Mutations in a nanobody designed against a Nocardia MarR family regulator

The target is a MarR family transcriptional regulator from Nocardia, possibly a single domain of it.

Target sequence: MAFTESEAKVLGALSNLDPTEALAVRQLCRATRLPETSIHRALLRLSRTGLAMGTLQGPARWRCTNRGRLAITRPVYREYAGTRP

Starting nanobody, numbered sequentially along the chain: QVQLVESGGGLVQVGGSLRLSCVVSGSDIDYGILGWYRQAPGKRREMVADITRGLPPEYAGSVKGRFTISRDNAKKTSYLQMNNVKPEDTGVYYCRLLLYGAYWGQGTQVTVSS

This is the structural model for those sequences.
Amino acid sequence: MAFTESEAKVLGALSNLDPTEALAVRQLCRATRLPETSIHRALLRLSRTGLAMGTLQGPARWRCTNRGRLAITRPVYREYAGTRP
Amino acid sequence: QVQLVESGGGLVQVGGSLRLSCVVSGSDIDYGILGWYRQAPGKRREMVADITRGLPPEYAGSVKGRFTISRDNAKKTSYLQMNNVKPEDTGVYYCRLLLYGAYWGQGTQVTVSS
């Protein structure tokens, strides 16, 4: 399944987090320049496919799964990988 | 191309203060999440603080009340004010911009001495 641009942006942002980090939806809006509706739609698809997961309580925070981290490493998604120290 | 350059690291006495700066070039900082991270020898890198335009700053529990993150959009700069520093604050401090992907600075060393 190919990612939409919104899904790639969201998964890219999440894949660059440290293991203990998770982002709120409004932080994802800022990290991707996407409106909340696009973030919610992308997260639903990424969650259903096991590439992202939310926290178990309250306003959800989101993180990338190991499968999601691997999926975004494909060369077609290079622009979302960022740099690493 | 986006570059982040940290400065302000050095030697500081326990209980002292130090201000770190991170200058961003090649991007504005109106979007994205600016953060500070640190790594002590032999430990994993950990989040210290982040700031997102329009949202309250977030802090690691170990620094809350002692450190303050801020931003100056005109100068494209993020600041980390470190007050009442402790030996466990020693490490290399990295600035990160998260915008689509992640952009990292090279780090600045902070050493807390007694």

Nothing here is measured in a laboratory: every structure and every effect on binding is a computational prediction.

1. The first candidate changes G to Y at position 101 in CDR3, where the glycine only grazes the target's N16, Y80, A81 and G82. Predicted binding is weaker, so the starting design remains the reference. The tyrosine rests against target A81 and G82, but the binder's D28 loses its salt bridge to target R33, and its L98 and L99 leave target A31. Accommodating the ring may shift the loop.

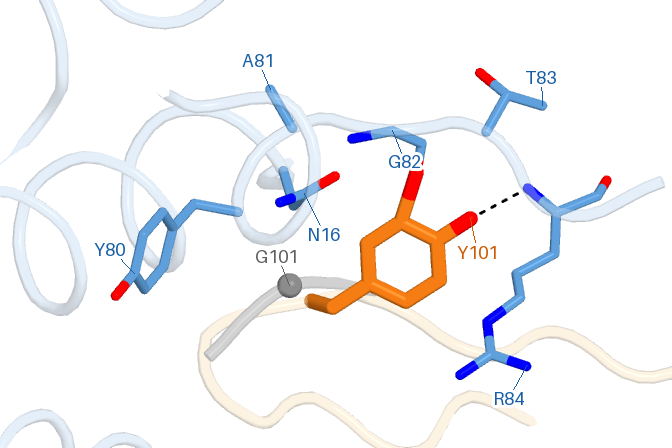
G to Y at position 101 near target N16, Y80, A81 and G82, with the old side chain gray, the new one orange and the target's residues blue. Throughout, dashed lines are the polar contacts of just the one model drawn; only those that persist from model to model count as bonds in the text.

2. In CDR2, T becomes S at position 52, where the threonine lies against target R30. The calculation favors this mutation, and the candidate becomes the reference. Serine keeps the R30 contact and no new contact appears; shedding a methyl group may relieve crowding.

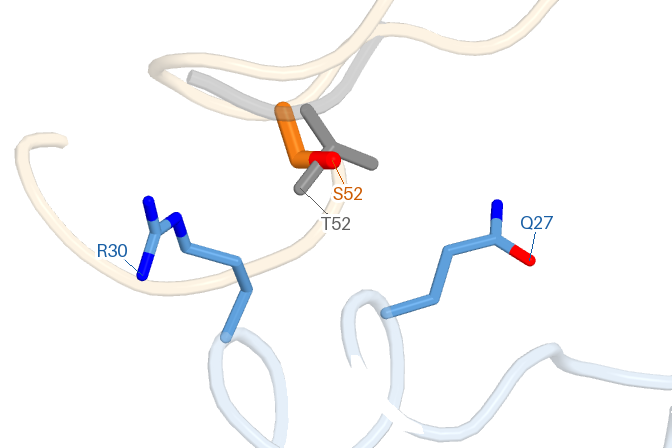
T to S at position 52, beside target Q27 and R30.

3. This candidate combines G to W at position 32 in CDR1 with G to H at position 101. G32 forms a hydrogen bond with target R30, backbone to backbone, while G101 skims the surface around target Y80. Predicted affinity falls sharply, and the pair is discarded. No reliable complex emerges. A ring may not fit where the backbones approach so closely at position 32, but either mutation could be responsible.

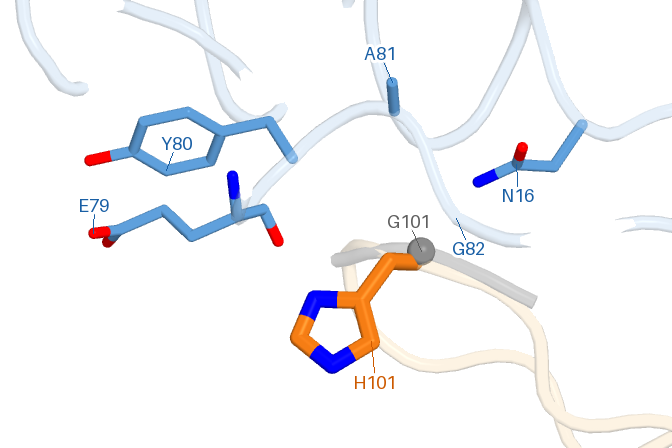
G to H at position 101, with target N16 and E79 through G82.

4. I to S at position 33 in CDR1 is paired with S to D at position 52. I33 nestles among target L23, Q27 and A31, and S52 touches target R30. The pair is strongly disfavored by the calculation and is dropped. The binder's placement becomes uncertain, so its contacts cannot be read. Lost hydrophobic packing at 33 and a charge crowded into 52 are both plausible causes.

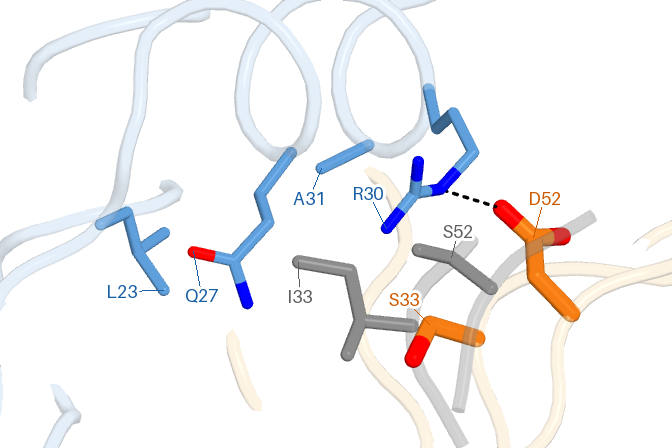
I to S at position 33 and S to D at position 52, with target L23, Q27, R30 and A31.

5. Next come S to T at position 52, beside target R30, and L to I at position 98, where the CDR3 leucine contacts target A31. Predicted binding is much weaker, and the reference stands. T52 touches target Q27 as well as R30, while I98 trades target A31 for A13. The binder's L55 also loses target Q27, and its Y100 loses target R33. Restoring threonine alone would only undo the earlier gain, so isoleucine's different branching probably adds to the loss.

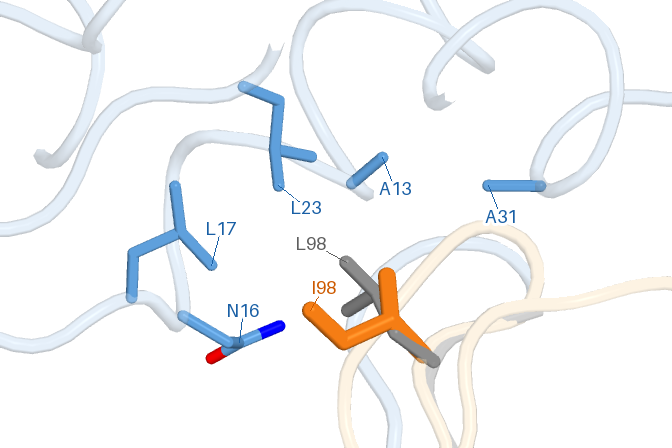
L to I at position 98, among target A13, N16, L17, L23 and A31.

6. The mutation here is I to F at position 33, replacing the side chain that meets target L23, Q27 and A31. Predicted affinity falls steeply, and isoleucine is retained. The phenyl ring keeps Q27 and A31 and reaches target R30, but gives up L23. Shape appears to matter here, since another hydrophobic residue does not suffice.

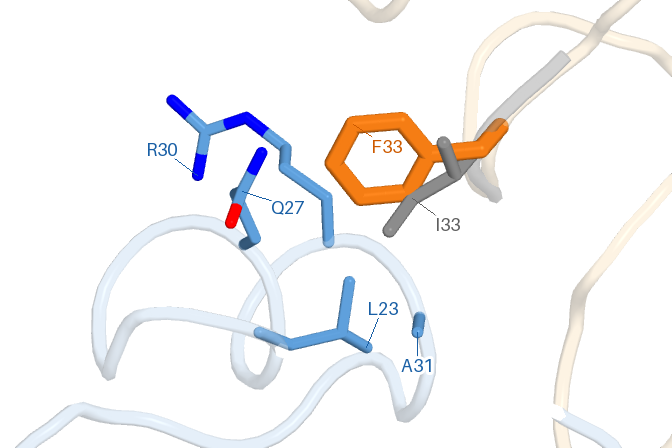
I to F at position 33, with target L23, Q27, R30 and A31.

7. L to I at position 55 in CDR2 accompanies A to L at position 102 in CDR3. L55 lies across target R26, Q27 and R30; A102 touches target N16 and hydrogen-bonds with the backbone of target T83. The calculation disfavors the candidate, which is set aside. L102 keeps both interactions, but I55 loses R30. The binder's R45 also loses its salt bridge to target D18, and its Y100 a backbone bond to target A13. The binder may sit slightly differently, though the two mutations cannot be separated.

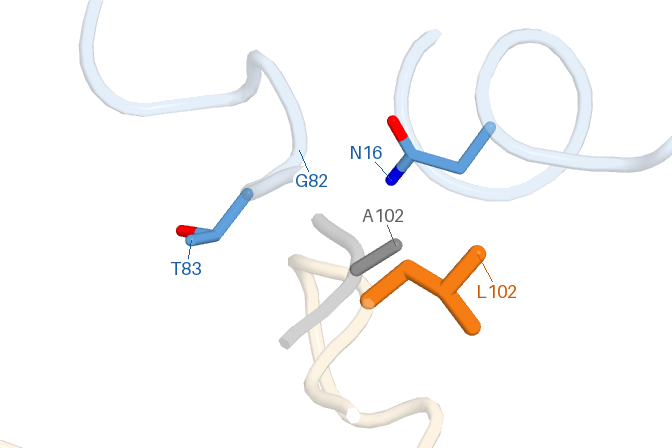
A to L at position 102, with target N16, G82 and T83.

8. In CDR1, D to Q at position 28 replaces an aspartate that forms a salt bridge with target R33. Predicted binding is essentially unchanged, and D28 stays. Glutamine finds no lasting partner, while the binder's L99 now touches R33. The salt bridge seems to contribute little, as is common for ion pairs exposed to water.

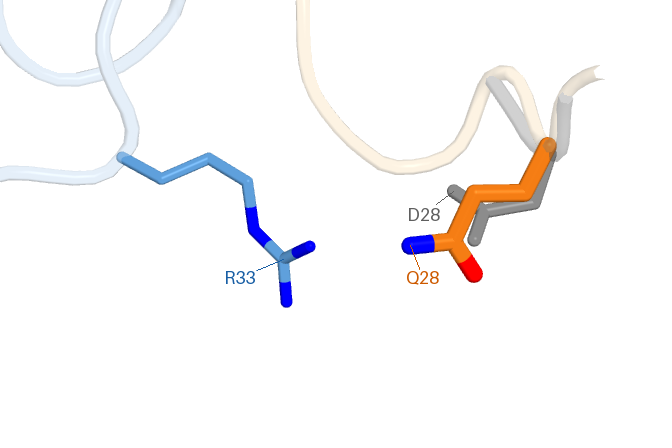
D to Q at position 28, with target R33.

9. Y becomes Q at position 103 in CDR3, where the tyrosine leans on target G82. The calculation is indifferent, so the reference is unaltered. Glutamine hydrogen-bonds to target T83, and this polar contact may simply offset the lost packing.

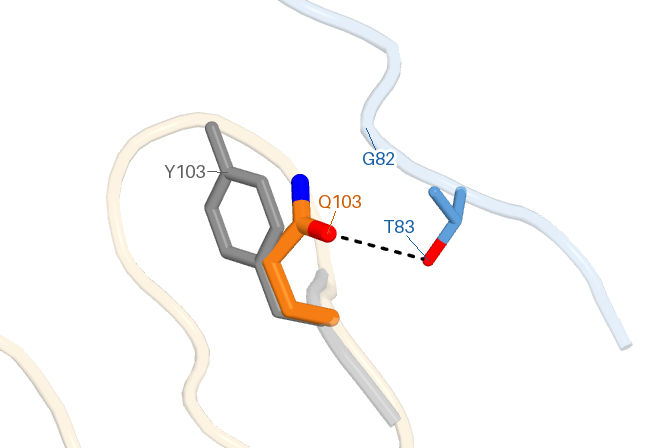
Y to Q at position 103, near target G82 and T83.

10. This candidate changes S to I at position 52, against target R30. Predicted binding is far weaker, and serine is kept. Isoleucine touches both target Q27 and R30, while the binder's L55 loses Q27, as in candidate 5. The order of serine, then threonine, then isoleucine suggests a tight space in which branched bulk is costly.

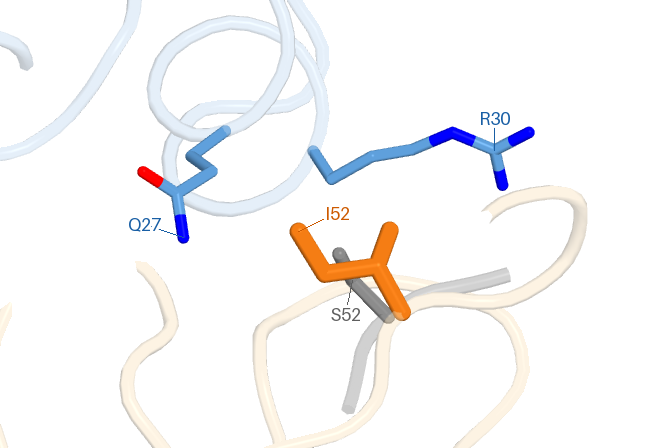
S to I at position 52, with target Q27 and R30.

11. G to A at position 101 adds a methyl group to the residue that brushes target N16, Y80, A81 and G82. Predicted affinity rises, making this the new reference. Alanine packs against Y80, and the backbone of the binder's A102 gains a hydrogen bond to N16. The methyl probably fills a small gap and steadies the loop, without the disturbance seen with tyrosine.

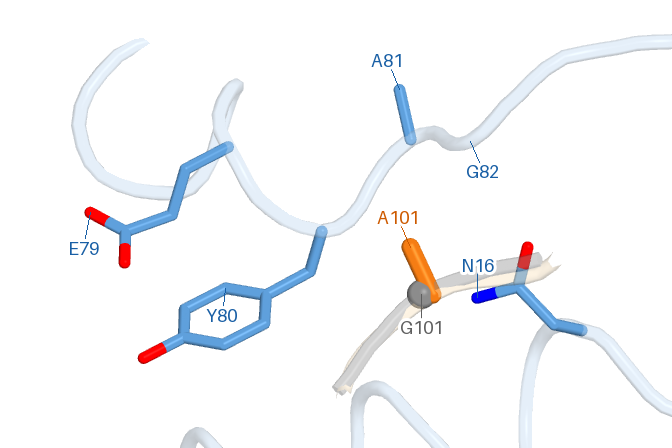
G to A at position 101, with target N16 and E79 through G82.

12. A to R at position 101 is combined with Y to Q at position 103. A101 contacts target Y80, and Y103 now only grazes target E79 and T83. Predicted affinity holds level, and neither mutation is adopted. R101 runs along target Y80, A81 and G82 and hydrogen-bonds to the A81 backbone, while Q103 hardly reaches T83. A long, flexible side chain seems acceptable at 101, although its added contacts bring no evident gain.

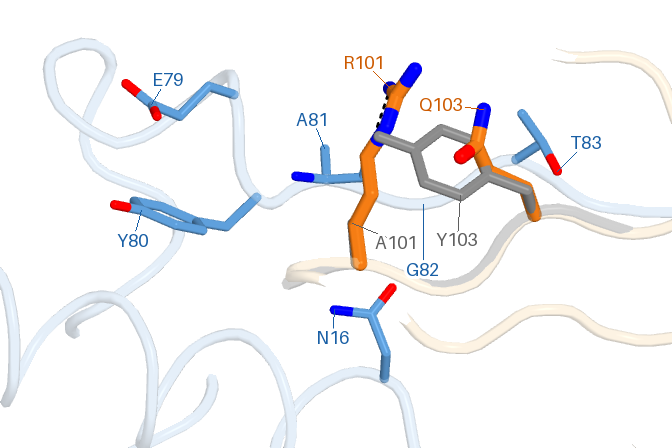
A to R at position 101 and Y to Q at position 103, with target N16 and E79 through T83.

13. Y to W at position 31 in CDR1 is made together with Y to Q at position 103. Y31 rests on target R33, and Y103 is only lightly engaged with target E79 and T83. Predicted binding is stronger, and both mutations enter the reference. W31 contacts target R30 as well as R33, whereas Q103 stays peripheral. Because Q103 alone is neutral in candidate 9, tryptophan is the likelier cause, its broad ring being well suited to packing against arginines.

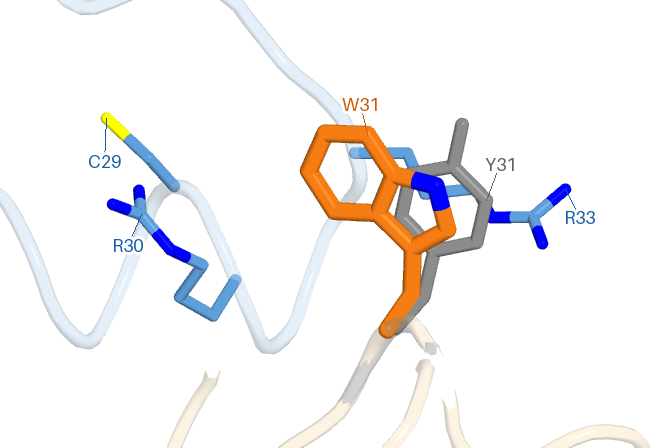
Y to W at position 31, with target C29, R30 and R33.

14. Y to F at position 100 removes the hydroxyl from a CDR3 residue that contacts target K9, T32, R33 and Y80 and shares a backbone hydrogen bond with target A31. The calculation shows no clear preference, and tyrosine remains. Phenylalanine preserves all these interactions, suggesting that the ring and backbone do the work.

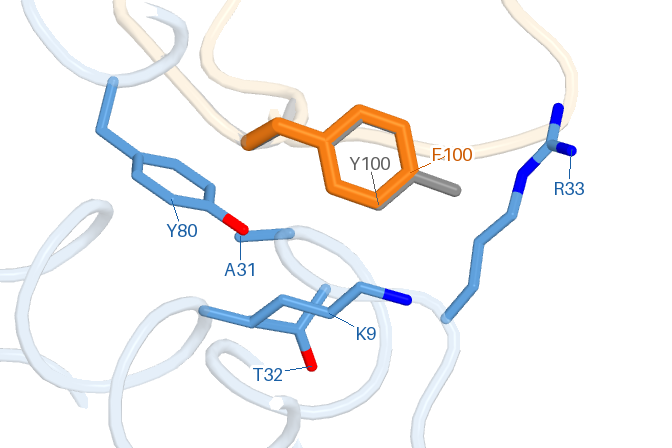
Y to F at position 100, among target K9, A31, T32, R33 and Y80.

15. This candidate carries S to F at position 52 and A to D at position 102. S52 adjoins target R30, while A102 packs against target N16 and uses its backbone to bond with both N16 and target T83. Predicted affinity falls drastically, and the reference is kept. No dependable binding arrangement is found. Phenylalanine would plausibly overfill position 52, but a partly buried charge at 102 could also contribute.

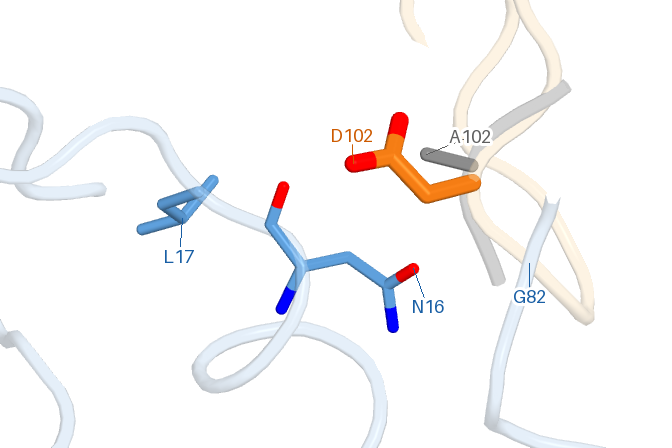
A to D at position 102, with the variant overlaid on the earlier design's pose near target N16, L17 and G82.

16. In CDR2, E to Y at position 58 replaces a glutamate paired with target R61. Predicted binding stays about the same, so E58 is retained. Tyrosine packs against target Q27 instead, and the binder's D50 gains a hydrogen bond to that residue. These contacts may compensate for the lost salt bridge.

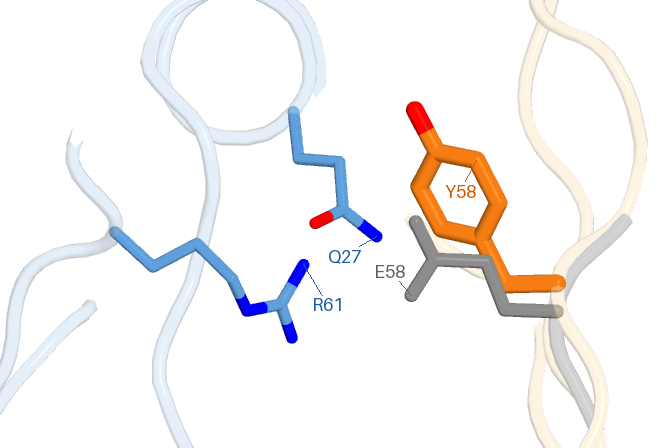
E to Y at position 58, with target Q27 and R61.

The best design is candidate 13, which carries Y to W at position 31, T to S at 52, G to A at 101 and Y to Q at 103. Its interface is modelled with confidence, and its predicted binding is far stronger than that of the starting nanobody.

Final sequence: QVQLVESGGGLVQVGGSLRLSCVVSGSDIDWGILGWYRQAPGKRREMVADISRGLPPEYAGSVKGRFTISRDNAKKTSYLQMNNVKPEDTGVYYCRLLLYAAQWGQGTQVTVSS

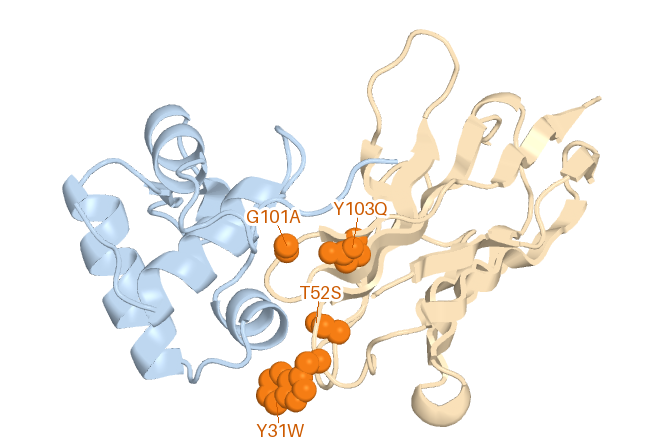
The final complex, with the target pale blue, the binder pale orange and side chains that differ from the start shown as orange spheres.

The predictions favor a binder that fits closely around the target's R26 to R33 stretch. This calls for a broad aromatic residue at binder position 31, isoleucine at 33 against target L23, Q27 and A31, and a small serine at 52. Glycine at 32 and leucine at 55 and 98 are prudent to keep, although they are changed only in pairs. In CDR3, tyrosine or phenylalanine serves at 100, and alanine at 101 suffices to reach target Y80. Alanine at 102 lies against target N16 and bonds through its backbone to N16 and T83. The binder's Y37, R45 and R96 meet target D18 and E21, and its Y94 and W104 meet the target's C-terminal tail, but these positions are untested.

The calculation tolerates the substitutions tried at binder positions 28, 58 and 103, even where a salt bridge is lost. It disfavors branched bulk at 52, phenylalanine at 33 and tyrosine at 101. Against this target, added contacts appear to help only when they leave the neighboring fit intact.